An isoleucine on a helix of the target, a MoaD/ThiS family protein from a Candidatus Bathyarchaeota archaeon, lies at the heart of this binding site. Around it are other hydrophobic side chains, a glutamate and a tail rich in proline and glycine.

Target sequence: MNAFLSEGVSLRVRVRFFGILREFVGSKEVDLKLNLSDPITVRDVINALQGALGKNVSEKLVSLWNEYSSLLILVNGINIRFSKGLDTLVNDGDEISIFPPGGGG

Starting nanobody sequence: QVQLVESGGGLVQAGGSLRLSCAASGYTSSIYFMGWYRQAPGKERELVAGIFTGSGIEYYADSVKGRFTISRDNAKNTVYLQMNSLKPEDTAVYYCAARVDGEGEYTYWGQGTQVTVSS

Computed backbone of the complex, before any changes:
């Protein structure tokens, strides 16, 4: 019965930022509540962050995220490169960690 | 291990311009982000502008966007902050900062350079 009543799910995700990204965001973390069609991916979470973070900050972060080889993104400690990248599924209660690009060396 | 030397501060009338320079020396290859912070009396230090050394992506605080421009020398050891259309609220000590990767986040700071904008 209930599976037929909802196209979306209420999903809570904690997104944590490290390094200089904390200053871009103005916080070390953001808690999101998403009501989107299942399945929900890292891409969906990143898109929701753009709405939560404000335009100017989001533009710079989106540029970094669109070139995600410059960022390290973990879902519950696991690098999404070892899963499906931005198409990696996100479950209720998951924690996503985002680290800045490494040094220029 | 990293030394930062700022220059270019001073006294300027509102509406004027200044250009800050920051030269980095030492173990600069691990620097992933260089930027400018400012601190006015009684206020917390805030990030004003910065640049990722690998990608070249620039960051600006909302309060300075459109007025300040960060750039980096082709040799990549010096960053500049071009400050145009200066306002009295831009008055602060400006600090160059370099963030290095590695075990634990670490930031190197310059000594600071005073910018005073008079009305």
């Amino acid at each position: 019965m209930n599976a037929f009543l909802s196209e979306g799910v209420s999903l809570r995700v904690r997104v944590r930022f490290f390094g200089i990204l904390r200053e871009f965001v103005g916080s070390k973390e953001v808690d999101l509540k998403l009501n989107l069609s299942d399945p929900i991916t890292v891409r969906d979470v990143i898109n929701a962050l753009q709405g939560a973070l404000g335009k100017n900050v989001s533009e710079k972060l989106v540029s970094l995220w669109n070139e995600y080889s410059s960022l390290l993104i973990l879902v519950n400690g696991i690098n999404i490169r070892f899963s499906k990248g931005l198409d990696t599924l996100v479950n209720d209660g998951d924690e996503i960690s985002i680290f800045p690009p490494g040094g220029g060396g | 291990q990293v030394q930062l030397v700022e220059s270019g501060g001073g006294l300027v009338q509102a509406g004027g311009s200044l250009r800050l320079s920051c030269a980095a020396s030492g173990y600069t290859s691990s620097i992933y982000f260089m930027g400018w912070y400012r601190q006015a009396p009684g206020k917390e230090r805030e990030l004003v502008a910065g640049i990722f050394t690998g990608s070249g992506i620039e960051y600006y605080a909302d309060s300075v966007k459109g007025r300040f421009t960060i750039s980096r020398d082709n040799a990549k050891n010096t960053v500049y902050l071009q400050m145009n259309s200066l306002k009295p609220e831009d008055t602060a000590v400006y600090y160059c900062a370099a963030r290095v990767d590695g075990e634990g986040e670490y930031t190197y700071w310059g000594q600071g350079t005073q910018v005073t904008v008079s009305s």

All structures and binding effects here come from computation, not experiment. Residues are numbered sequentially along each chain, without an antibody scheme.

## Y32T

The binder's Y32, in CDR1, rests against target I20 and P100 and hydrogen bonds to the I20 backbone. What does Y32T do to predicted binding? It impairs it severely, and no reliable pose emerges. Threonine is probably too short to span those residues.

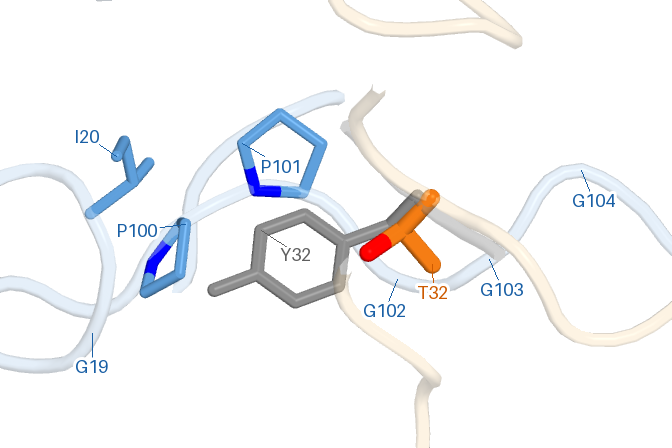
Y32T near target I20 and P100, with the old side chain gray, the new one orange and target residues blue. Each close-up shows one of several predicted models, with close polar atoms joined by dashes; the text goes by what most predictions agree on, which may be fewer bonds.

## S29A

Binder S29, also in CDR1, only grazes target G105. Can you order S29A without worrying about losing binding? Yes, binding is predicted to hold steady. Alanine just brushes target G104, so the position seems peripheral. The change is not kept.

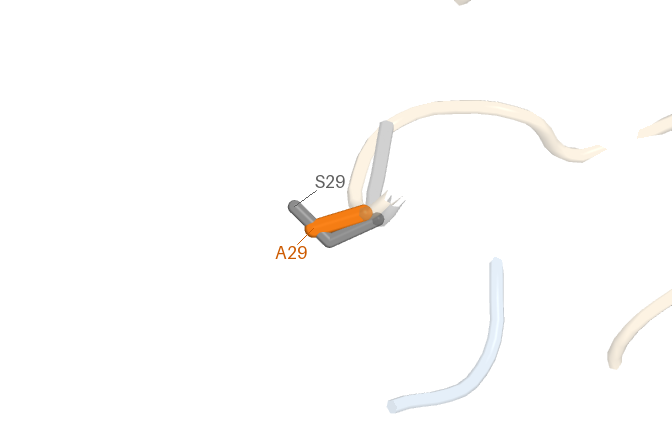
S29A, with no target residue close enough to draw.

## Y32H

Does Y32H, placing a smaller ring where tyrosine meets target I20 and P100, strengthen or weaken the complex? It greatly weakens the modelled complex, leaving the pose uncertain. A small, polar ring apparently cannot replace tyrosine's broad face.

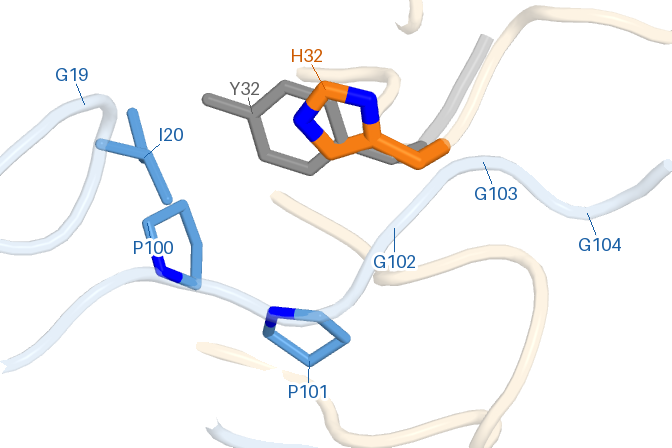
Y32H overlaid beside target I20, P100 and P101.

## F52W

Binder F52, in CDR2, sits among target I20, F24, L64 and P101. How does binding shift, if at all, with F52W? The prediction shifts far downward, with no dependable pose. As this binder sits, the larger ring may lack room.

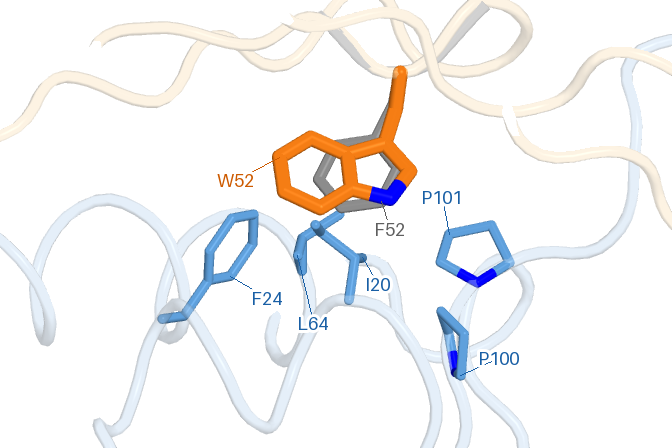
F52W overlaid among target I20, F24, L64 and P101.

## F52D

What about F52D, in the same hydrophobic pocket? It badly impairs predicted binding, and the mutant cannot be placed with confidence. Aspartate would give up the ring's packing and bury a charge, both probably costly.

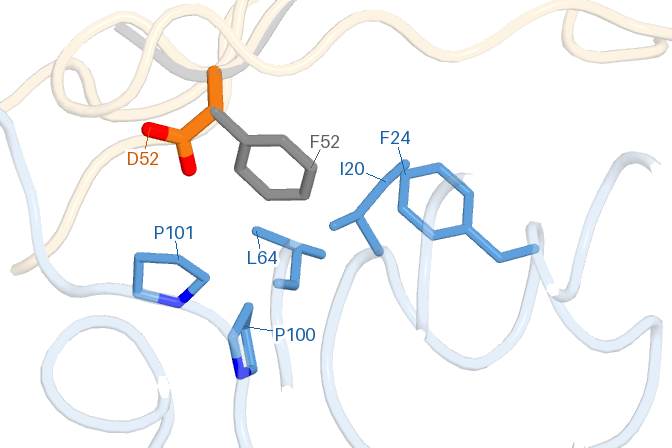
F52D overlaid among target I20, F24 and L64.

## R99H

Binder R99, in CDR3, lies against target I20 and forms a salt bridge with E23. Can you make R99H without losing binding? Yes, predicted binding stays about level, though the change is not adopted.

Histidine still touches I20, but the salt bridge goes and the pose shifts. Binder Y37 loses target E23, and binder F33 loses target F24. The contacts do not explain why these losses cost so little.

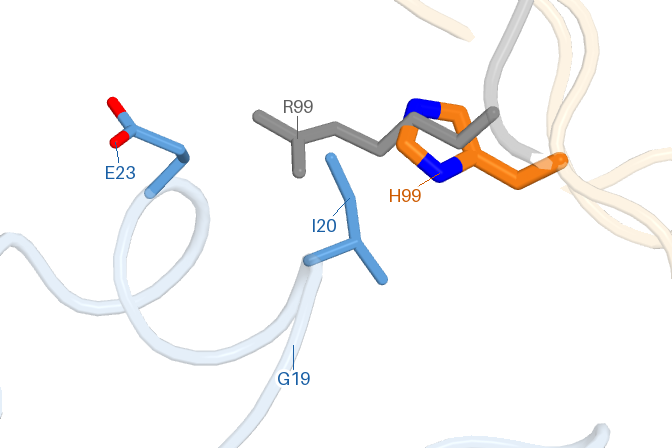
R99H beside target G19, I20 and E23.

## I57V

Binder I57, in CDR2, touches target L64. Does I57V strengthen or weaken the complex? Neither, by the prediction. Valine still reaches L64, suggesting that the extra carbon adds little. Isoleucine stays.

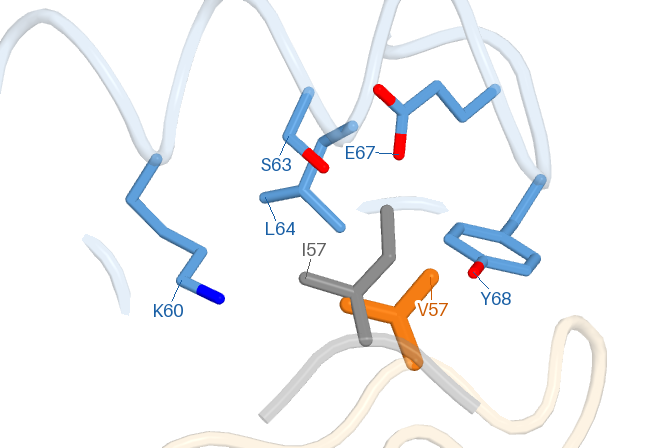
I57V near target K60, S63 and L64.

## Y32F/R99G

This mutant removes the hydroxyl from binder Y32, beside target I20 and P100, and the arginine side chain that pairs with target E23. Which way does binding move? Downward in the prediction, with no trustworthy pose. Lost polar contacts or a floppier CDR3 could be responsible, but neither change is tested alone.

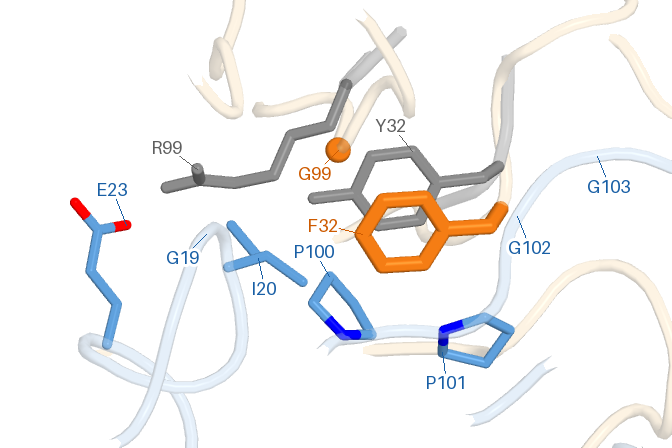
Y32F/R99G with target I20, E23 and P100.

## F52G/T53N

Binder F52 occupies the hydrophobic pocket, while its neighbor T53 skims target G104. What does F52G/T53N do to binding? It sharply impairs predicted binding, and the pose is unresolved. An emptied pocket is a plausible cause, although asparagine may contribute.

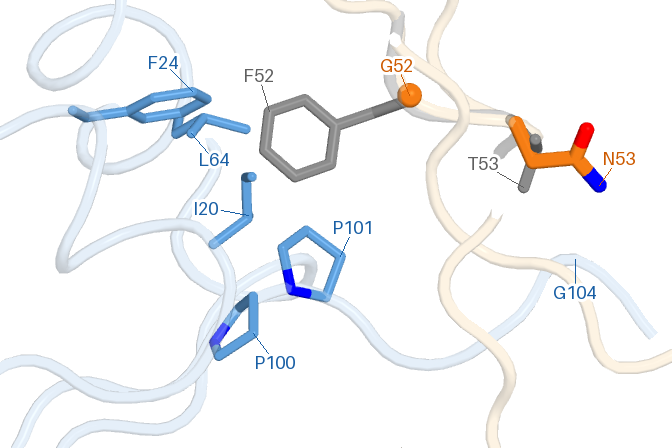
F52G/T53N overlaid near target F24, L64 and G104.

## Y32D/E58T

Binder Y32 contacts target I20 and P100, and E58 in CDR2 hydrogen bonds through its backbone to target K60. Is Y32D/E58T safe to order? No, binding is expected to drop steeply, and no firm pose is found. Losing the ring fits the earlier Y32 results, though the two effects cannot be separated.

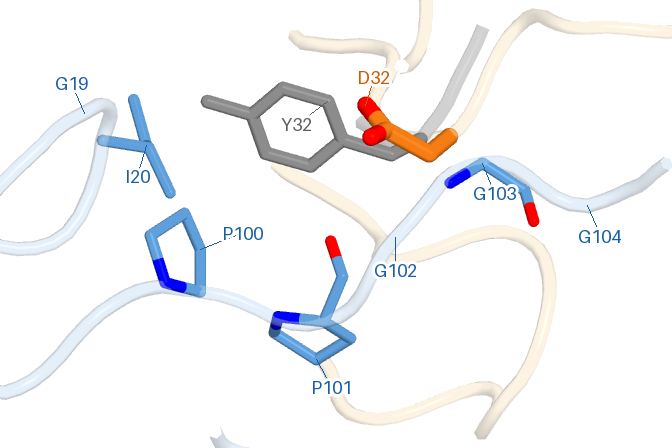
Y32D overlaid near target I20, P100 and P101.

## S30K/Y32W

Binder S30, in CDR1, has no lasting target contact, whereas Y32 leans on target I20 and P100. Does S30K/Y32W strengthen or weaken the complex? It weakens the predicted complex, leaving its geometry in doubt. Tryptophan may fit poorly here, but the added charge could also matter.

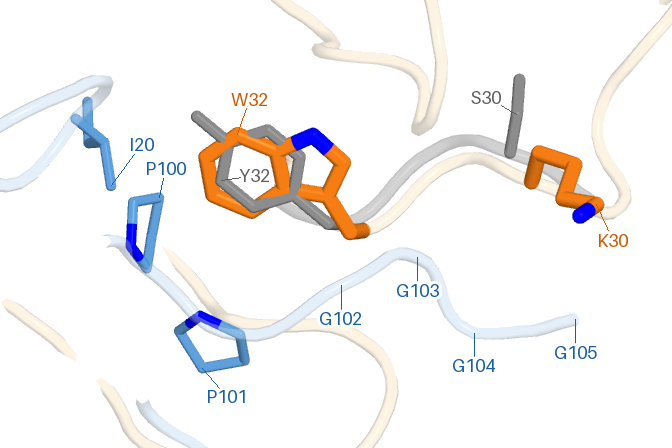
S30K/Y32W overlaid beside target I20 and P100 through G105.

## R99L

The starting sequence is still the best design so far, with R99 touching target I20 and pairing with E23. How does binding shift with R99L? Far upward in the prediction, and the change is carried forward.

Leucine keeps the I20 contact without a salt bridge, and the pose shifts. Binder Y32 leaves I20 and hydrogen bonds to the backbone of target P101. Binder F52 gains target Y68 and framework L47 gains target E23, while binder F33 loses target F24. Histidine also gave up the salt bridge, without benefit, so the gain probably comes from leucine's nonpolar fit against I20 and the seating it allows.

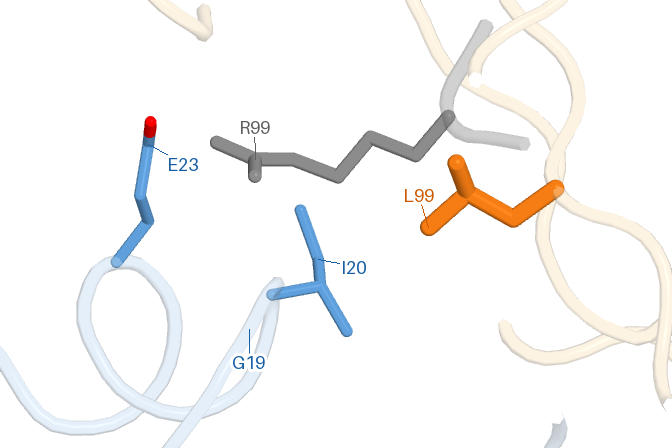
R99L beside target G19, I20 and E23.

## F33K

In the R99L design, F33 of CDR1 presses against target I20. What is the effect of F33K? Predicted binding is heavily impaired, with no convincing pose. A charged, flexible lysine is likely a poor cover for isoleucine.

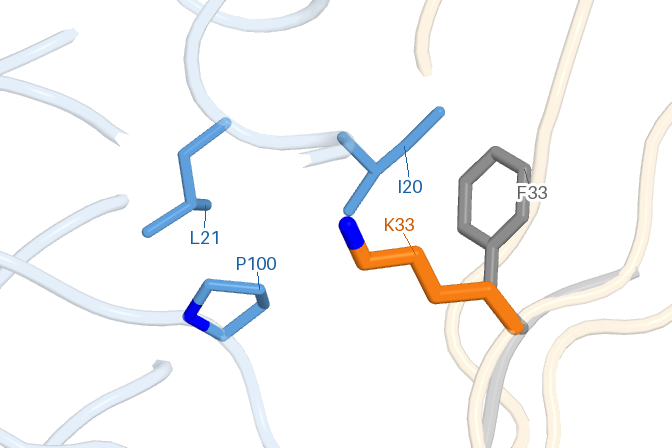
F33K overlaid near target I20, L21 and P100.

## S55N/G104Q

Binder S55, in CDR2, touches target E67 and hydrogen bonds through its backbone to Y68. Binder G104, in CDR3, shares a backbone hydrogen bond with target G102. Can you make S55N/G104Q without sacrificing binding? Yes, binding is predicted to improve, and both changes join R99L.

N55 keeps E67 and trades the Y68 bond for one to target S63, while Q104 only grazes G102. Binder Y32 gains packing and a backbone hydrogen bond with target Y68 but leaves P100, and binder Y59 reaches target E23. Binder F52 loses target I20, and binder E105 loses its bond to the target G19 backbone. Asparagine's longer polar reach may help, but the credit belongs to the pair.

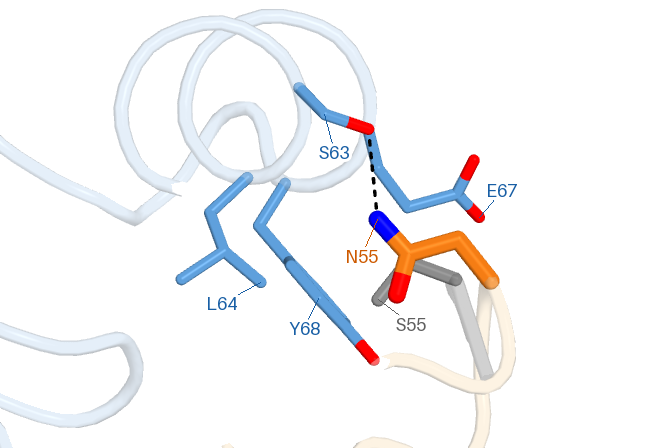
S55N with target S63, L64, E67 and Y68.

## E105L

Binder E105, in CDR3, now lies against target G102, their backbones hydrogen bonded. Does E105L strengthen or weaken the complex? It weakens the computed complex drastically, and the pose becomes unreliable. Leucine could make the same backbone bond, so the contacts offer no clear explanation.

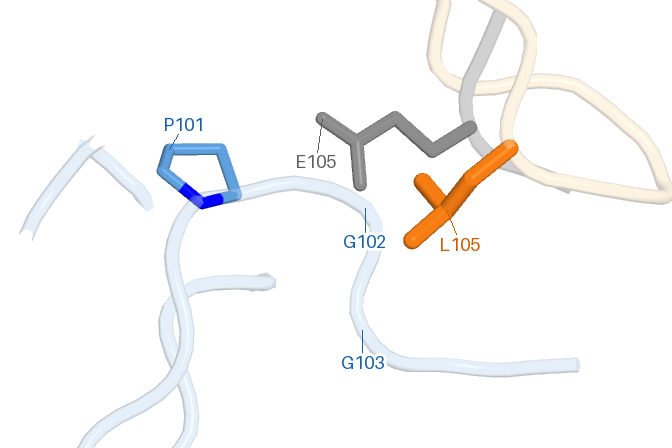
E105L near target P101, G102 and G103.

## Y32L

In the best design so far, Y32 packs and hydrogen bonds with both target Y68 and P101. Where does Y32L take binding? Far downward in the prediction, without a settled pose. Hydrophobicity alone seems insufficient, as leucine lacks both the flat ring and the hydroxyl.

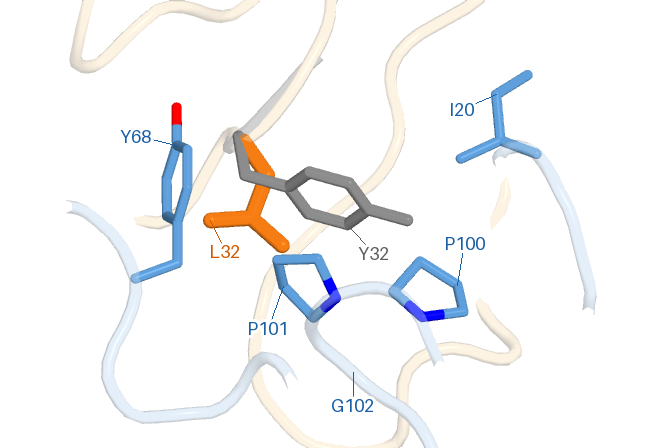
Y32L overlaid near target Y68, P100 and P101.

## F52W with S55N/R99L/G104Q

Binder F52 now touches target F24, L64 and Y68. What does F52W do in this setting? It improves predicted binding and is kept.

Tryptophan holds those contacts and adds target I20, L21 and P101. The same change was strongly disfavored in the starting design, so the intervening changes have probably positioned the binder to let a larger ring fill the pocket.

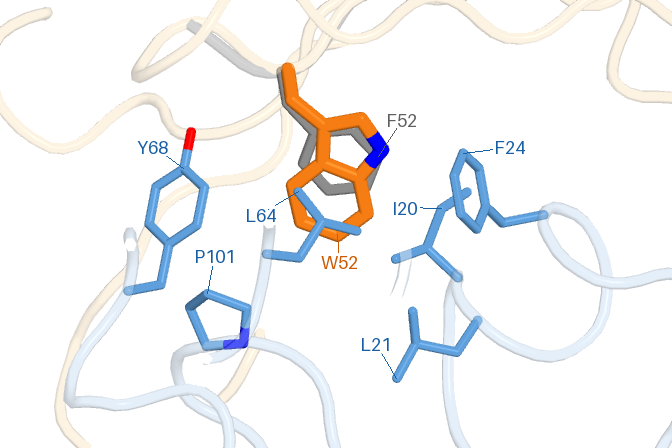
F52W among target I20, L21, F24, L64, Y68 and P101.

## What the predictions favor

The best design overall is F52W/S55N/R99L/G104Q. It has a confidently modelled interface and is predicted to bind far better than the start.

Final sequence: QVQLVESGGGLVQAGGSLRLSCAASGYTSSIYFMGWYRQAPGKERELVAGIWTGNGIEYYADSVKGRFTISRDNAKNTVYLQMNSLKPEDTAVYYCAALVDGEQEYTYWGQGTQVTVSS

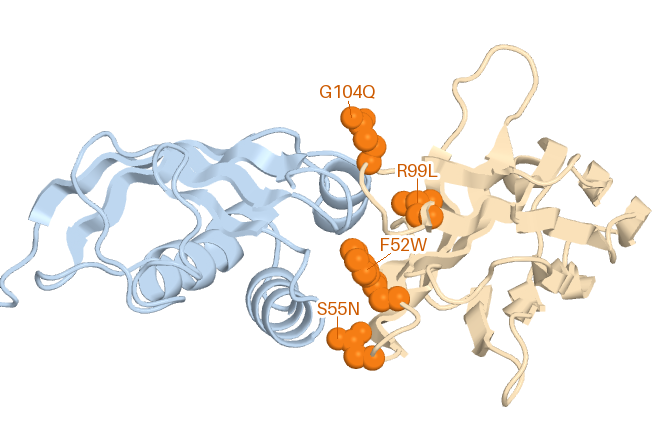
The final complex, with the target pale blue, the binder pale orange and the changed side chains as orange spheres.

The predictions favor a binder that covers target I20 with nonpolar side chains, here F33 and L99, and fills the pocket beside target F24, L64 and Y68 with an aromatic ring at position 52. Tryptophan is preferred there only with the other changes in place. At binder position 32, they favor tyrosine, set against target Y68, P100 and P101.

Hydrogen bonds surround this core. Binder Y37, N55 and D101 reach target E23, S63 and S70 respectively, while binder backbone groups engage target K60, Y68 and G102. A salt bridge to E23 appears unnecessary. On the binder, avoid replacing Y32, shrinking position 52, putting charge at 33 or 52, or exchanging E105 for leucine.